# Swapping side chains on a nanobody against the Tn5252 relaxase

The target is the Streptococcus Tn5252 relaxase, or possibly one domain of it: MVVTKHFATHGKKYRRSLIKYILNPDKTDNLKLVSDFGMSNYLDFPSYEEMVEMYNINFTNNDKLYESRNDRQEKHQQTIHAHHLIQSFSPEDNLTPEEINHIGYETIMELTGGRFRFIVATHTDKNHTHNHILINAIDRN

The starting binder is a nanobody of 113 residues: QVQLQESGGGLVQPGGSLRLSCAASGTILSDNIMGWYRQAPGKERELVASIIDGDGTEYAESVEGRFTISRDNVKNTLYLQMNSLKPEDTAMYYCRDEDTDSWGQGTQVTVSS

Structure prediction before any mutation:
């Protein structure tokens, strides 16, 4: 059984803190339970901190390119910079954390049609294994 | 089992201040994403503030600059400091553990002259 929650993230600093949070090595089997889509300039064997910064740069560069090409109209509205989803899985589903991560990845790939960058991090530190999914709000094309 | 208990609500005049508390058991608040929500009569429950860590906070536009979310990891307690209160802030306020989808019972805040 899967329960999915959605949050819009408006601050770029908050988005960076969220990337750092979802990648927590103590919760993701030392980063082994992390998958992603649409990133560039991957590092060889990155540390936790390097991985956080790589993802943050990928999301930030897309924001800057979009802003330079498009004028956002609402100076008085908070701009959405990311979507955060939490998928919680019942222990009774008999799924491995790796299978749970893959389900998260395939679900978001299907939902987005490959148009948006995303990260899927699986946390195993609670009674219910769950995916934290962070989707950049700007179309990567 | 995660249990969250809000306190600190009450009646206050416009321009006043209140501090809400959310005491937690069955979870360690510093390990989780936490949020404050509010629901005014006849309206949907809305996110007011979120905290990931000391630098990872986010606020609804309507409360930015007036409200501050924080937590005390020793007391395992989440706070919402509400300053410059307006009648529009009148609502039932709830804390939520976003990782476990756990809610408190709510505490009423009423801003009226």
């Amino acid at each position: 059984m899967v329960v999915t929650k959605h949050f819009a993230t408006h601050g770029k600093k908050y988005r960076r803190s969220l990337i750092k949070y979802i990648l927590n090595p103590d919760k993701t089997d030392n980063l082994k339970l992390v998958s992603d889509f649409g990133m560039s300039n991957y590092l060889d064997f990155p540390s936790y901190e390097e991985m956080v910064e790589m993802y943050n740069i990928n999301f930030t560069n897309n924001d800057k390119l979009y802003e330079s090409r498009n004028d956002r109209q609402e100076k008085h509205q908070q701009t959405i910079h990311a979507h955060h989803l939490i998928q919680s899985f019942s222990p009774e589903d008999n799924l491995t954390p790796e299978e749970i991560n893959h389900i998260g990845y395939e679900t978001i790939m299907e939902l987005t049609g490959g148009r948006f960058r995303f990260i899927v991090a699986t946390h195993t530190d609670k009674n219910h294994t769950h995916n934290h999914i962070l989707i950049n709000a700007i179309d990567r094309n | 089992q995660v249990q969250l208990q809000e306190s600190g609500g009450g009646l206050v005049q416009p321009g006043g201040s209140l501090r809400l508390s959310c005491a937690a058991s069955g979870t360690i608040l510093s390990d989780n994403i936490m949020g404050w929500y509010r629901q005014a009569p006849g309206k949907e429950r809305e996110l007011v503030a979120s905290i990931i860590d000391g630098d990872g906070t986010e606020y609804a536009e309507s409360v930015e600059g007036r409200f501050t979310i924080s937590r005390d990891n020793v007391k395992n307690t989440l706070y919402l400091q509400m300053n410059s209160l307006k009648p529009e802030d009148t609502a039932m306020y709830y804390c939520r553990d976003e990782d476990t989808d756990s809610w408190g019972q709510g505490t009423q805040v009423t801003v009226s002259s």

The site combines a helical face of the target, carrying K13, Y14, S17, L18, K20 and Y21, with strands that present K5, F7, H123, H130 and H132. At the start, the nanobody's CDR1 and CDR2 loops lie along the helical face, while CDR3 reaches target K5, F7 and Y21. Residues are numbered sequentially along each chain, without an antibody numbering scheme.

All structures and binding effects here are computed, and none is measured. Each candidate makes one or more swaps in the parent, meaning the best design so far, and is compared with it. Swaps always refer to binder residues.

1. Predicted affinity after T57Y and R96L is about the same. Binder position 57 only grazes target Y14, as either threonine or tyrosine. In CDR3, leucine removes a positive charge from beside target K5 and brushes F7 instead. Relieving that repulsion might be expected to help, but the pair brings no net gain, and the starting design remains the parent.

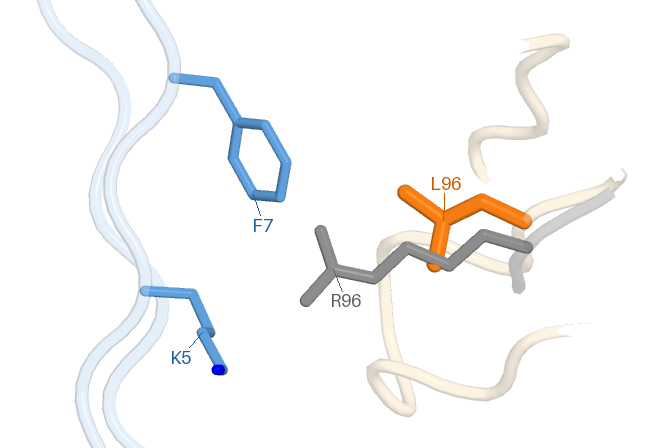
R96L beside target K5 and F7, with the old side chain in gray, the new one in orange and target residues in blue. Only one of the repeated predictions is pictured each time, with dashes for its possible hydrogen bonds; the discussion ignores those that don't recur across predictions.

2. Following G56N, modelled binding is greatly reduced. The parent's G56, in CDR2, sits just within reach of target Y14 and S17. The candidate has no reliable placement on the target, so its contacts cannot be read. Glycine may allow a backbone shape or a close approach to the helix that a larger residue disturbs.

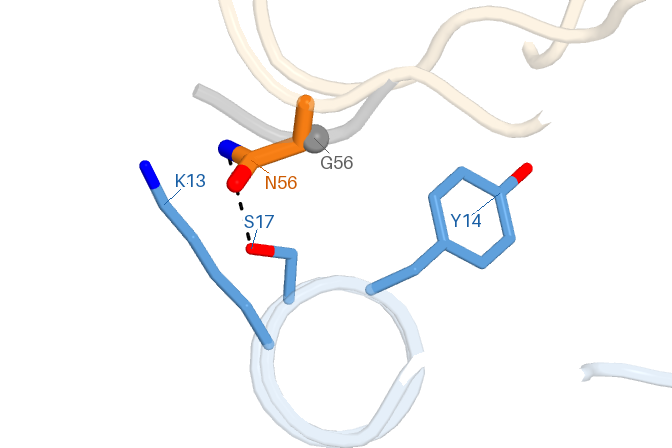
G56N with target K13, Y14 and S17.

3. With S50K and G56F built in, the nanobody is predicted to be a far looser partner. In the parent, S50 rests against target Y14, and G56 lies near the same ring. Both swaps add bulk, and lysine also adds charge. Crowding around Y14 is plausible, but there is no dependable model of the complex to confirm it.

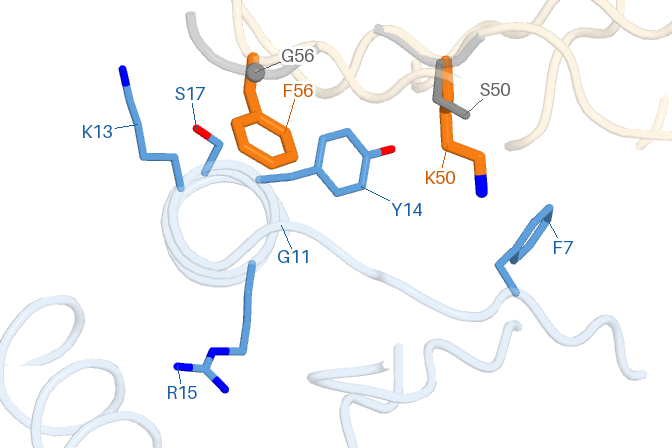
S50K and G56F overlaid on the parent's pose, with target F7, G11, K13, Y14, R15 and S17.

4. Modelling suggests that, upon I52Y and R96F, the binder loses much of its affinity. I52 in CDR2 normally nestles among target Y14, S17, L18 and Y21, while binder R96 lies near target K5. No convincing bound arrangement emerges with the aromatic replacements. Tyrosine may be too large for the space on the helix, although its effect cannot be separated from that of R96F.

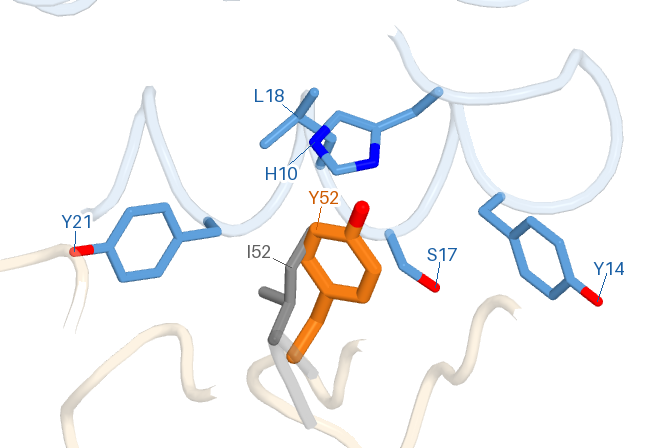
I52Y with target H10, Y14, S17, L18 and Y21.

5. When I33V and E58P enter the parent, computed binding is severely weakened. I33 in CDR1 leans on target Y21. E58 in CDR2 lies against target T9, H10 and Y14 and hydrogen-bonds to the backbone of H10 and G11. The candidate's position is uncertain, but valine shortens a nonpolar side chain, and proline cannot reproduce glutamate's hydrogen bonds. Either could account for the loss.

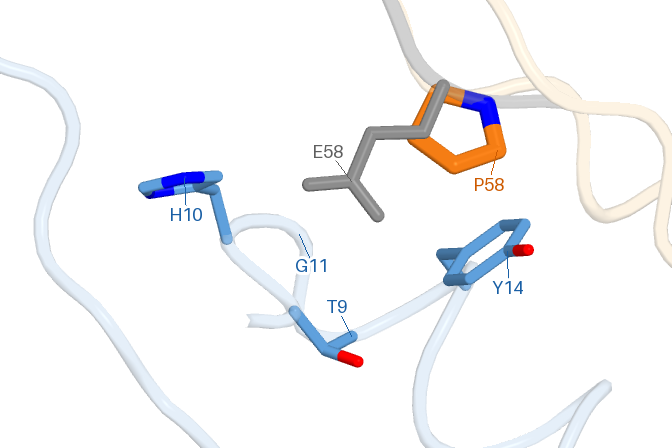
E58P overlaid on the parent's pose, with target T9, H10, G11 and Y14.

6. In the predictions, I52L appears to compromise binding badly. The parent's fit against target Y14, S17, L18 and Y21 gives way to a complex too uncertain to interpret. Leucine matches isoleucine in size and is similarly nonpolar, but it branches one carbon farther from the backbone. This single swap suggests that the helical face is sensitive to side-chain shape.

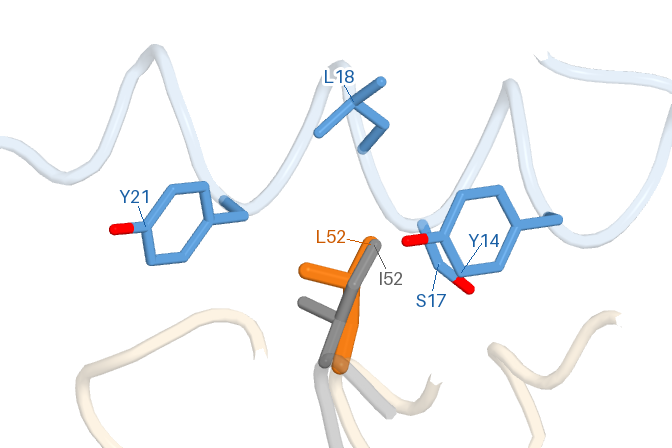
I52L with target Y14, S17, L18 and Y21.

7. Predicted affinity after E58Q and D99E is improved. Binder Q58 stays against target Y14, while its hydrogen bonds shift from the backbone of H10 and G11 to that of A8 and H10. Unlike a carboxylate, its amide can donate as well as accept. In CDR3, D99 hydrogen-bonds only to target Y21. The longer E99 keeps that bond, adds bonds to H123, H130 and H132, and rests against Y21 and H132. Extra reach is an attractive explanation, though either swap may contribute. Both are carried forward in the new parent.

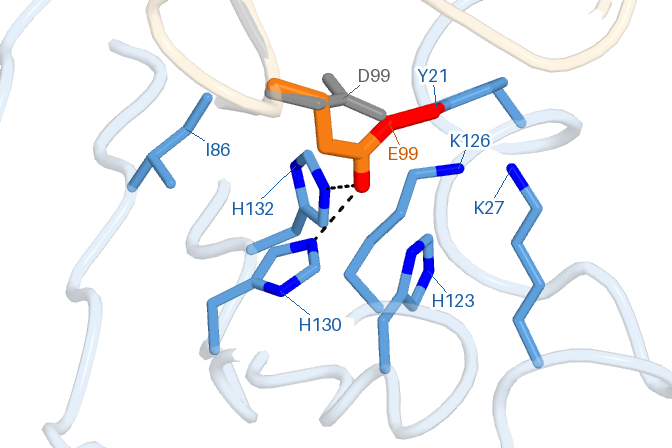
D99E with target Y21, K27, I86, H123, K126, H130 and H132.

8. Following S50R and E99R, modelled binding falls sharply. The swaps replace the small serine against target Y14 and the glutamate bonded to target Y21 and the histidines. No trustworthy pose results. Arginine at 99 reverses the charge near target K126, and arginine at 50 may crowd Y14, so there are plausible costs at both positions.

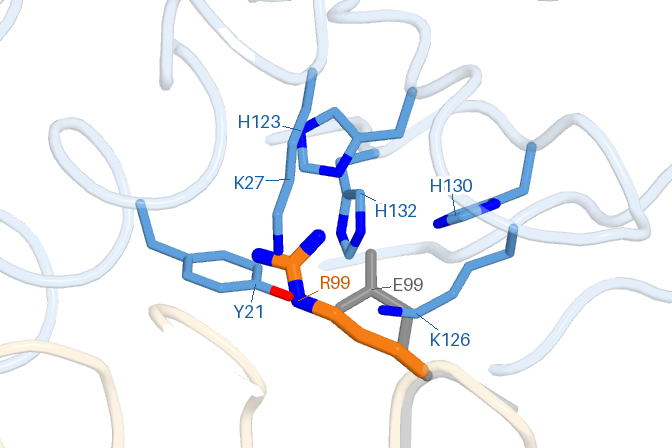
E99R overlaid on the parent's pose, with target Y21, K27, H123, K126, H130 and H132.

9. With I52V and D101E built in, the nanobody is predicted to be a tighter partner. V52 preserves isoleucine's contacts with target Y14, S17, L18 and Y21, and it keeps the branch next to the backbone that leucine lacks. In CDR3, D101 simply lies against target K5, whereas E101 forms a salt bridge with it. Binder E98 also recovers a backbone hydrogen bond with K5 seen in the starting design. The gain belongs to the pair, and this candidate becomes the parent.

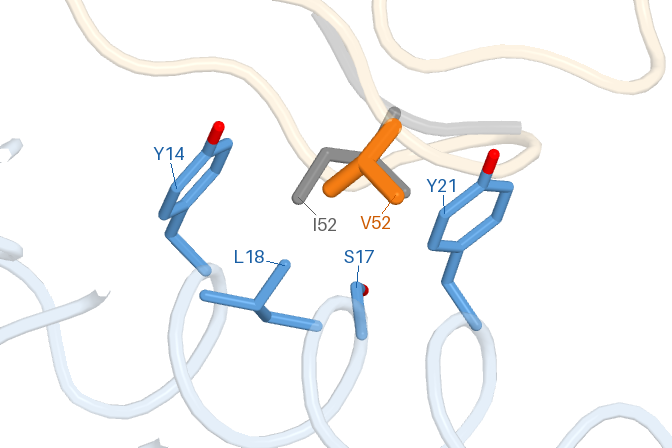
I52V with target Y14, S17, L18 and Y21.

10. Modelling suggests that, upon E98Y, the binder roughly retains its affinity. Tyrosine still rests on target F7, but this CDR3 position loses its backbone hydrogen bond with K5. Elsewhere, binder R96 gains contact with F7 and S50 trades packing for a hydrogen bond to Y14, while the bonds from Q58 to target A8 and from E99 to target H130 disappear. Gains and losses may cancel, and the parent keeps E98.

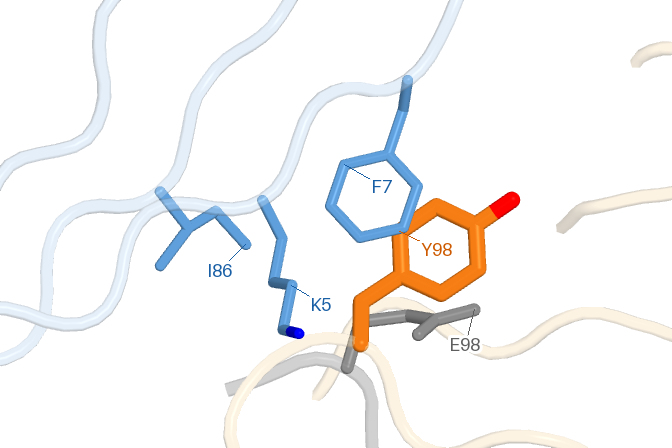
E98Y with target K5, F7 and I86.

11. When D55T and G56R enter the parent, computed binding is much weaker. The parent's D55, in CDR2, forms a salt bridge with target K13. Threonine removes that negative charge, and arginine puts a bulky positive group next door, where glycine only skims Y14 and S17. The candidate cannot be placed with confidence, so both charge and crowding remain possible causes.

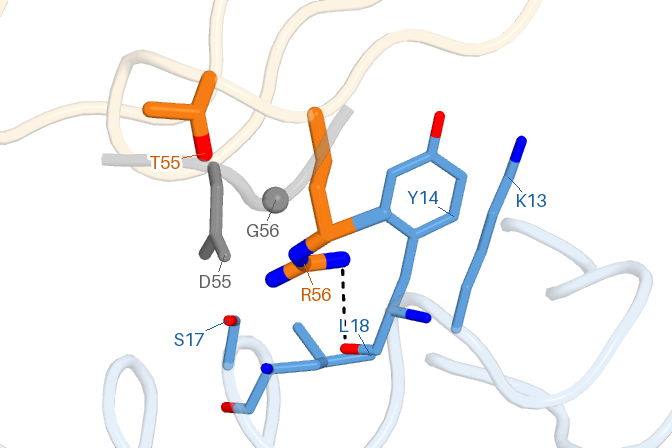
D55T and G56R with target K13, Y14, S17 and L18.

12. In the predictions, D31Y with E99L appears to compromise binding severely. Binder position 31 in CDR1 keeps its backbone hydrogen bonds with target Y21 and K27. L99, however, gives up glutamate's whole network with Y21, H123, H130 and H132, making only a backbone hydrogen bond with K5. Binder N32 also loses its bond to target K126. The contacts point toward leucine being a poor match for this polar site, though D31Y may share the cost.

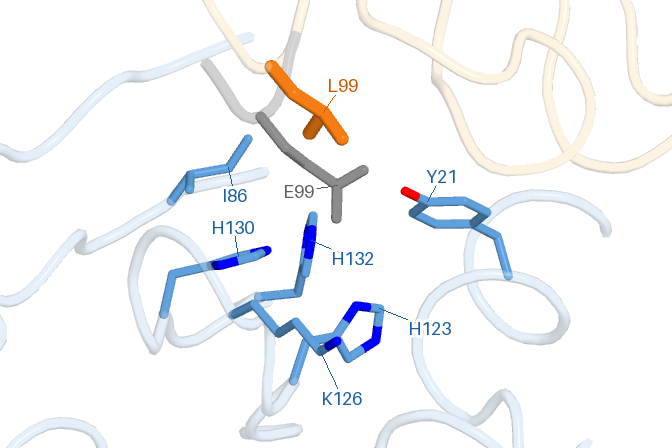
E99L with target Y21, I86, H123, K126, H130 and H132.

13. Predicted affinity after I33T is greatly reduced. Isoleucine offers a nonpolar surface to the ring of target Y21, whereas threonine is shorter and carries a hydroxyl group. The candidate has no well-defined bound position. A need for full-sized nonpolar contact would fit both this result and the earlier candidate containing I33V.

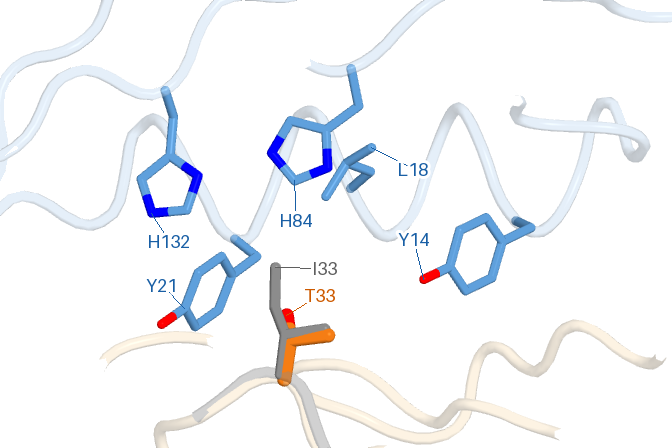
I33T overlaid on the parent's pose, with target Y14, L18, Y21, H84 and H132.

14. Following Y59S, modelled binding is reduced. Y59, at the end of CDR2, makes only glancing contact with target Q78, and S59 forms a backbone hydrogen bond with the same residue. These contacts do not explain the decline. The ring may help support the nanobody's own structure, and the parent keeps it.

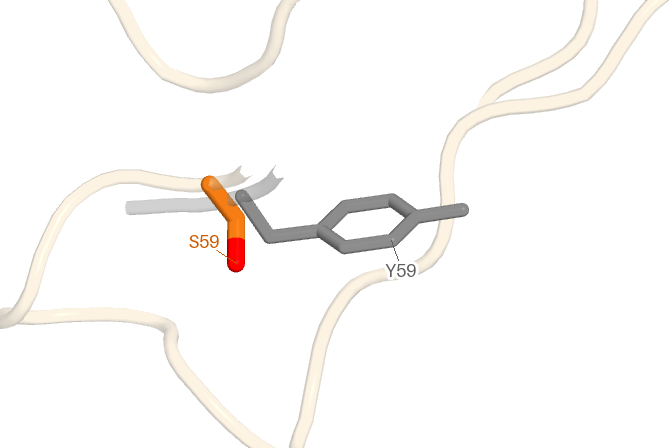
Y59S, with no target residue close enough to be drawn.

15. With G54E built in, the nanobody is predicted to be a tighter partner. Neither glycine nor glutamate at this CDR2 position makes lasting contact with the target, but nearby binder G56 gains a backbone hydrogen bond with target S17. The benefit may be indirect, through a steadier loop or a general attraction to the lysine-bearing helix. This candidate becomes the parent.

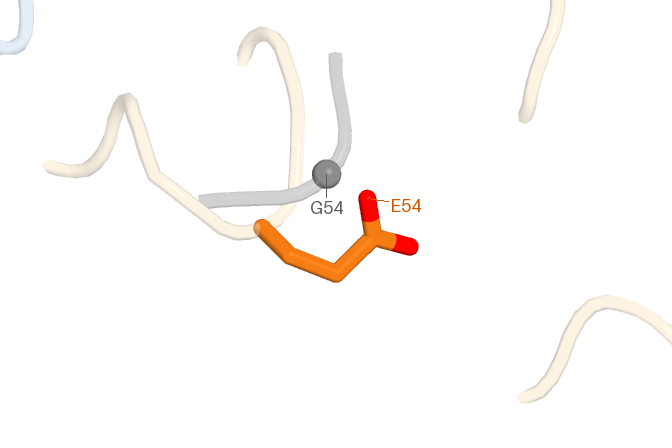
G54E, with no target residue near enough to appear.

16. Modelling suggests that, upon D53L and G56Y, the binder loses a great deal of affinity. D53 in CDR2 hydrogen-bonds to target S17 and forms a salt bridge with K20. Leucine touches K20 and Y21 and has a backbone bond with S17, but cannot pair charges. Y56 spreads over target K13, Y14 and S17 in place of glycine's backbone bond with S17. Binder E98 and T100 also lose their backbone bonds with target K5. Added packing seems unable to repay the lost polar interactions.

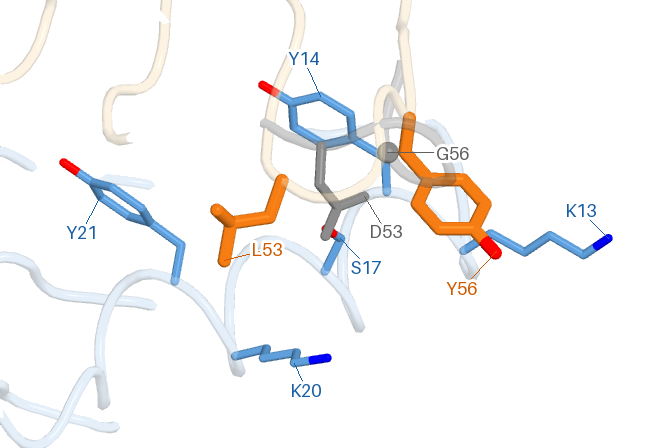
D53L and G56Y with target K13, Y14, S17, K20 and Y21.

17. When E99D and E101D enter the parent, computed binding is weakened. Both side chains keep their charge but shorten by one carbon. D101 still forms the salt bridge with target K5. D99 holds on to target Y21 but loses H130, H132 and the salt bridge that E99 makes with K126 in this parent. Binder T100 shifts from its backbone bond with K5 to contact with K126. Lost reach at 99 is the likelier cause, although the pair does not isolate it.

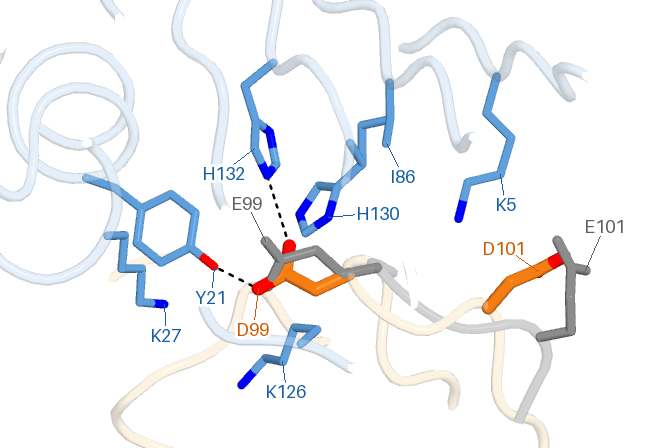
E99D and E101D with target K5, Y21, K27, I86, K126, H130 and H132.

18. In the predictions, E99S appears to compromise binding. Serine keeps a hydrogen bond to target Y21 but no longer engages H130, H132 or K126, and the backbone bonds from binder E98 and T100 to target K5 are lost. This single swap supports the view that bonding to Y21 is only part of glutamate's contribution, with its length and charge supplying more. The parent keeps E99.

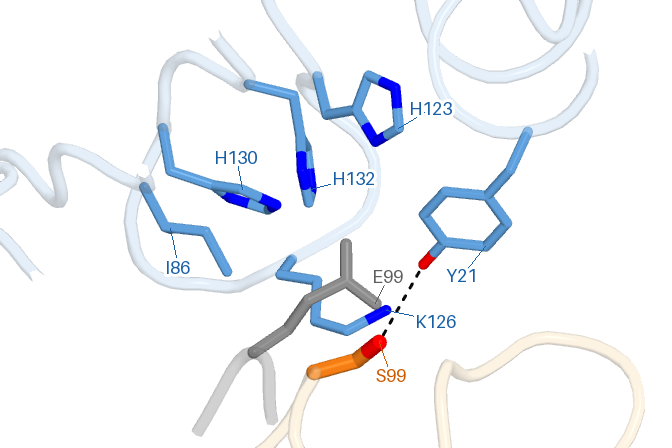
E99S with target Y21, I86, H123, K126, H130 and H132.

The best design overall is candidate 15, which carries I52V, G54E, E58Q, D99E and D101E. It is predicted to bind far better than the starting nanobody, and its interface is modelled with confidence.

Its sequence is: QVQLQESGGGLVQPGGSLRLSCAASGTILSDNIMGWYRQAPGKERELVASIVDEDGTQYAESVEGRFTISRDNVKNTLYLQMNSLKPEDTAMYYCRDEETESWGQGTQVTVSS

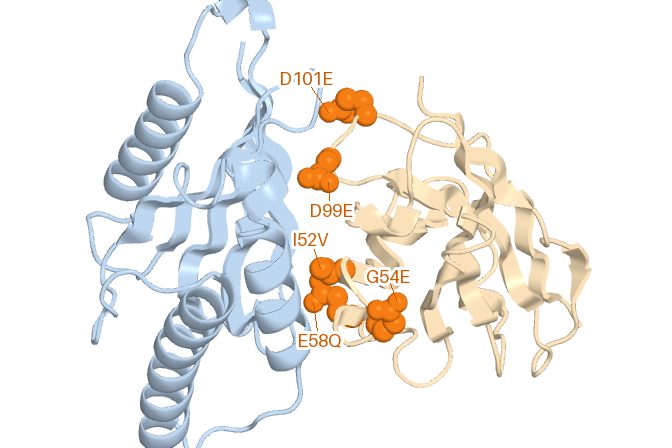
The whole final complex, with the target in pale blue, the binder in pale orange and the side chains that differ from the start as orange spheres.

On the target's helical face, the predictions favor closely fitted nonpolar side chains: isoleucine at binder position 33 against target Y21, and valine or isoleucine at 52 among Y14, S17, L18 and Y21. Around them, the favored design keeps S50 and G56 small, pairs D53 with target K20, retains D55 near K13, and uses Q58 to hydrogen-bond to the target backbone. Glutamate at 54 and tyrosine at 59 are also preferred, for reasons their side-chain contacts leave unclear.

In CDR3, the predictions favor glutamate at 99, long enough to join target Y21 to H130, H132 and K126, and an acidic residue at 101 to meet K5. Binder positions 57, 96 and 98 show some tolerance for change. The swaps to avoid on their own evidence are leucine at 52, threonine at 33, asparagine at 56 and serine at 59 or 99. Paired swaps also argue, less directly, against bulk at 50, 52 or 56, proline at 58, removing the acids at 53 or 55, and a shorter, nonpolar or positive residue at 99.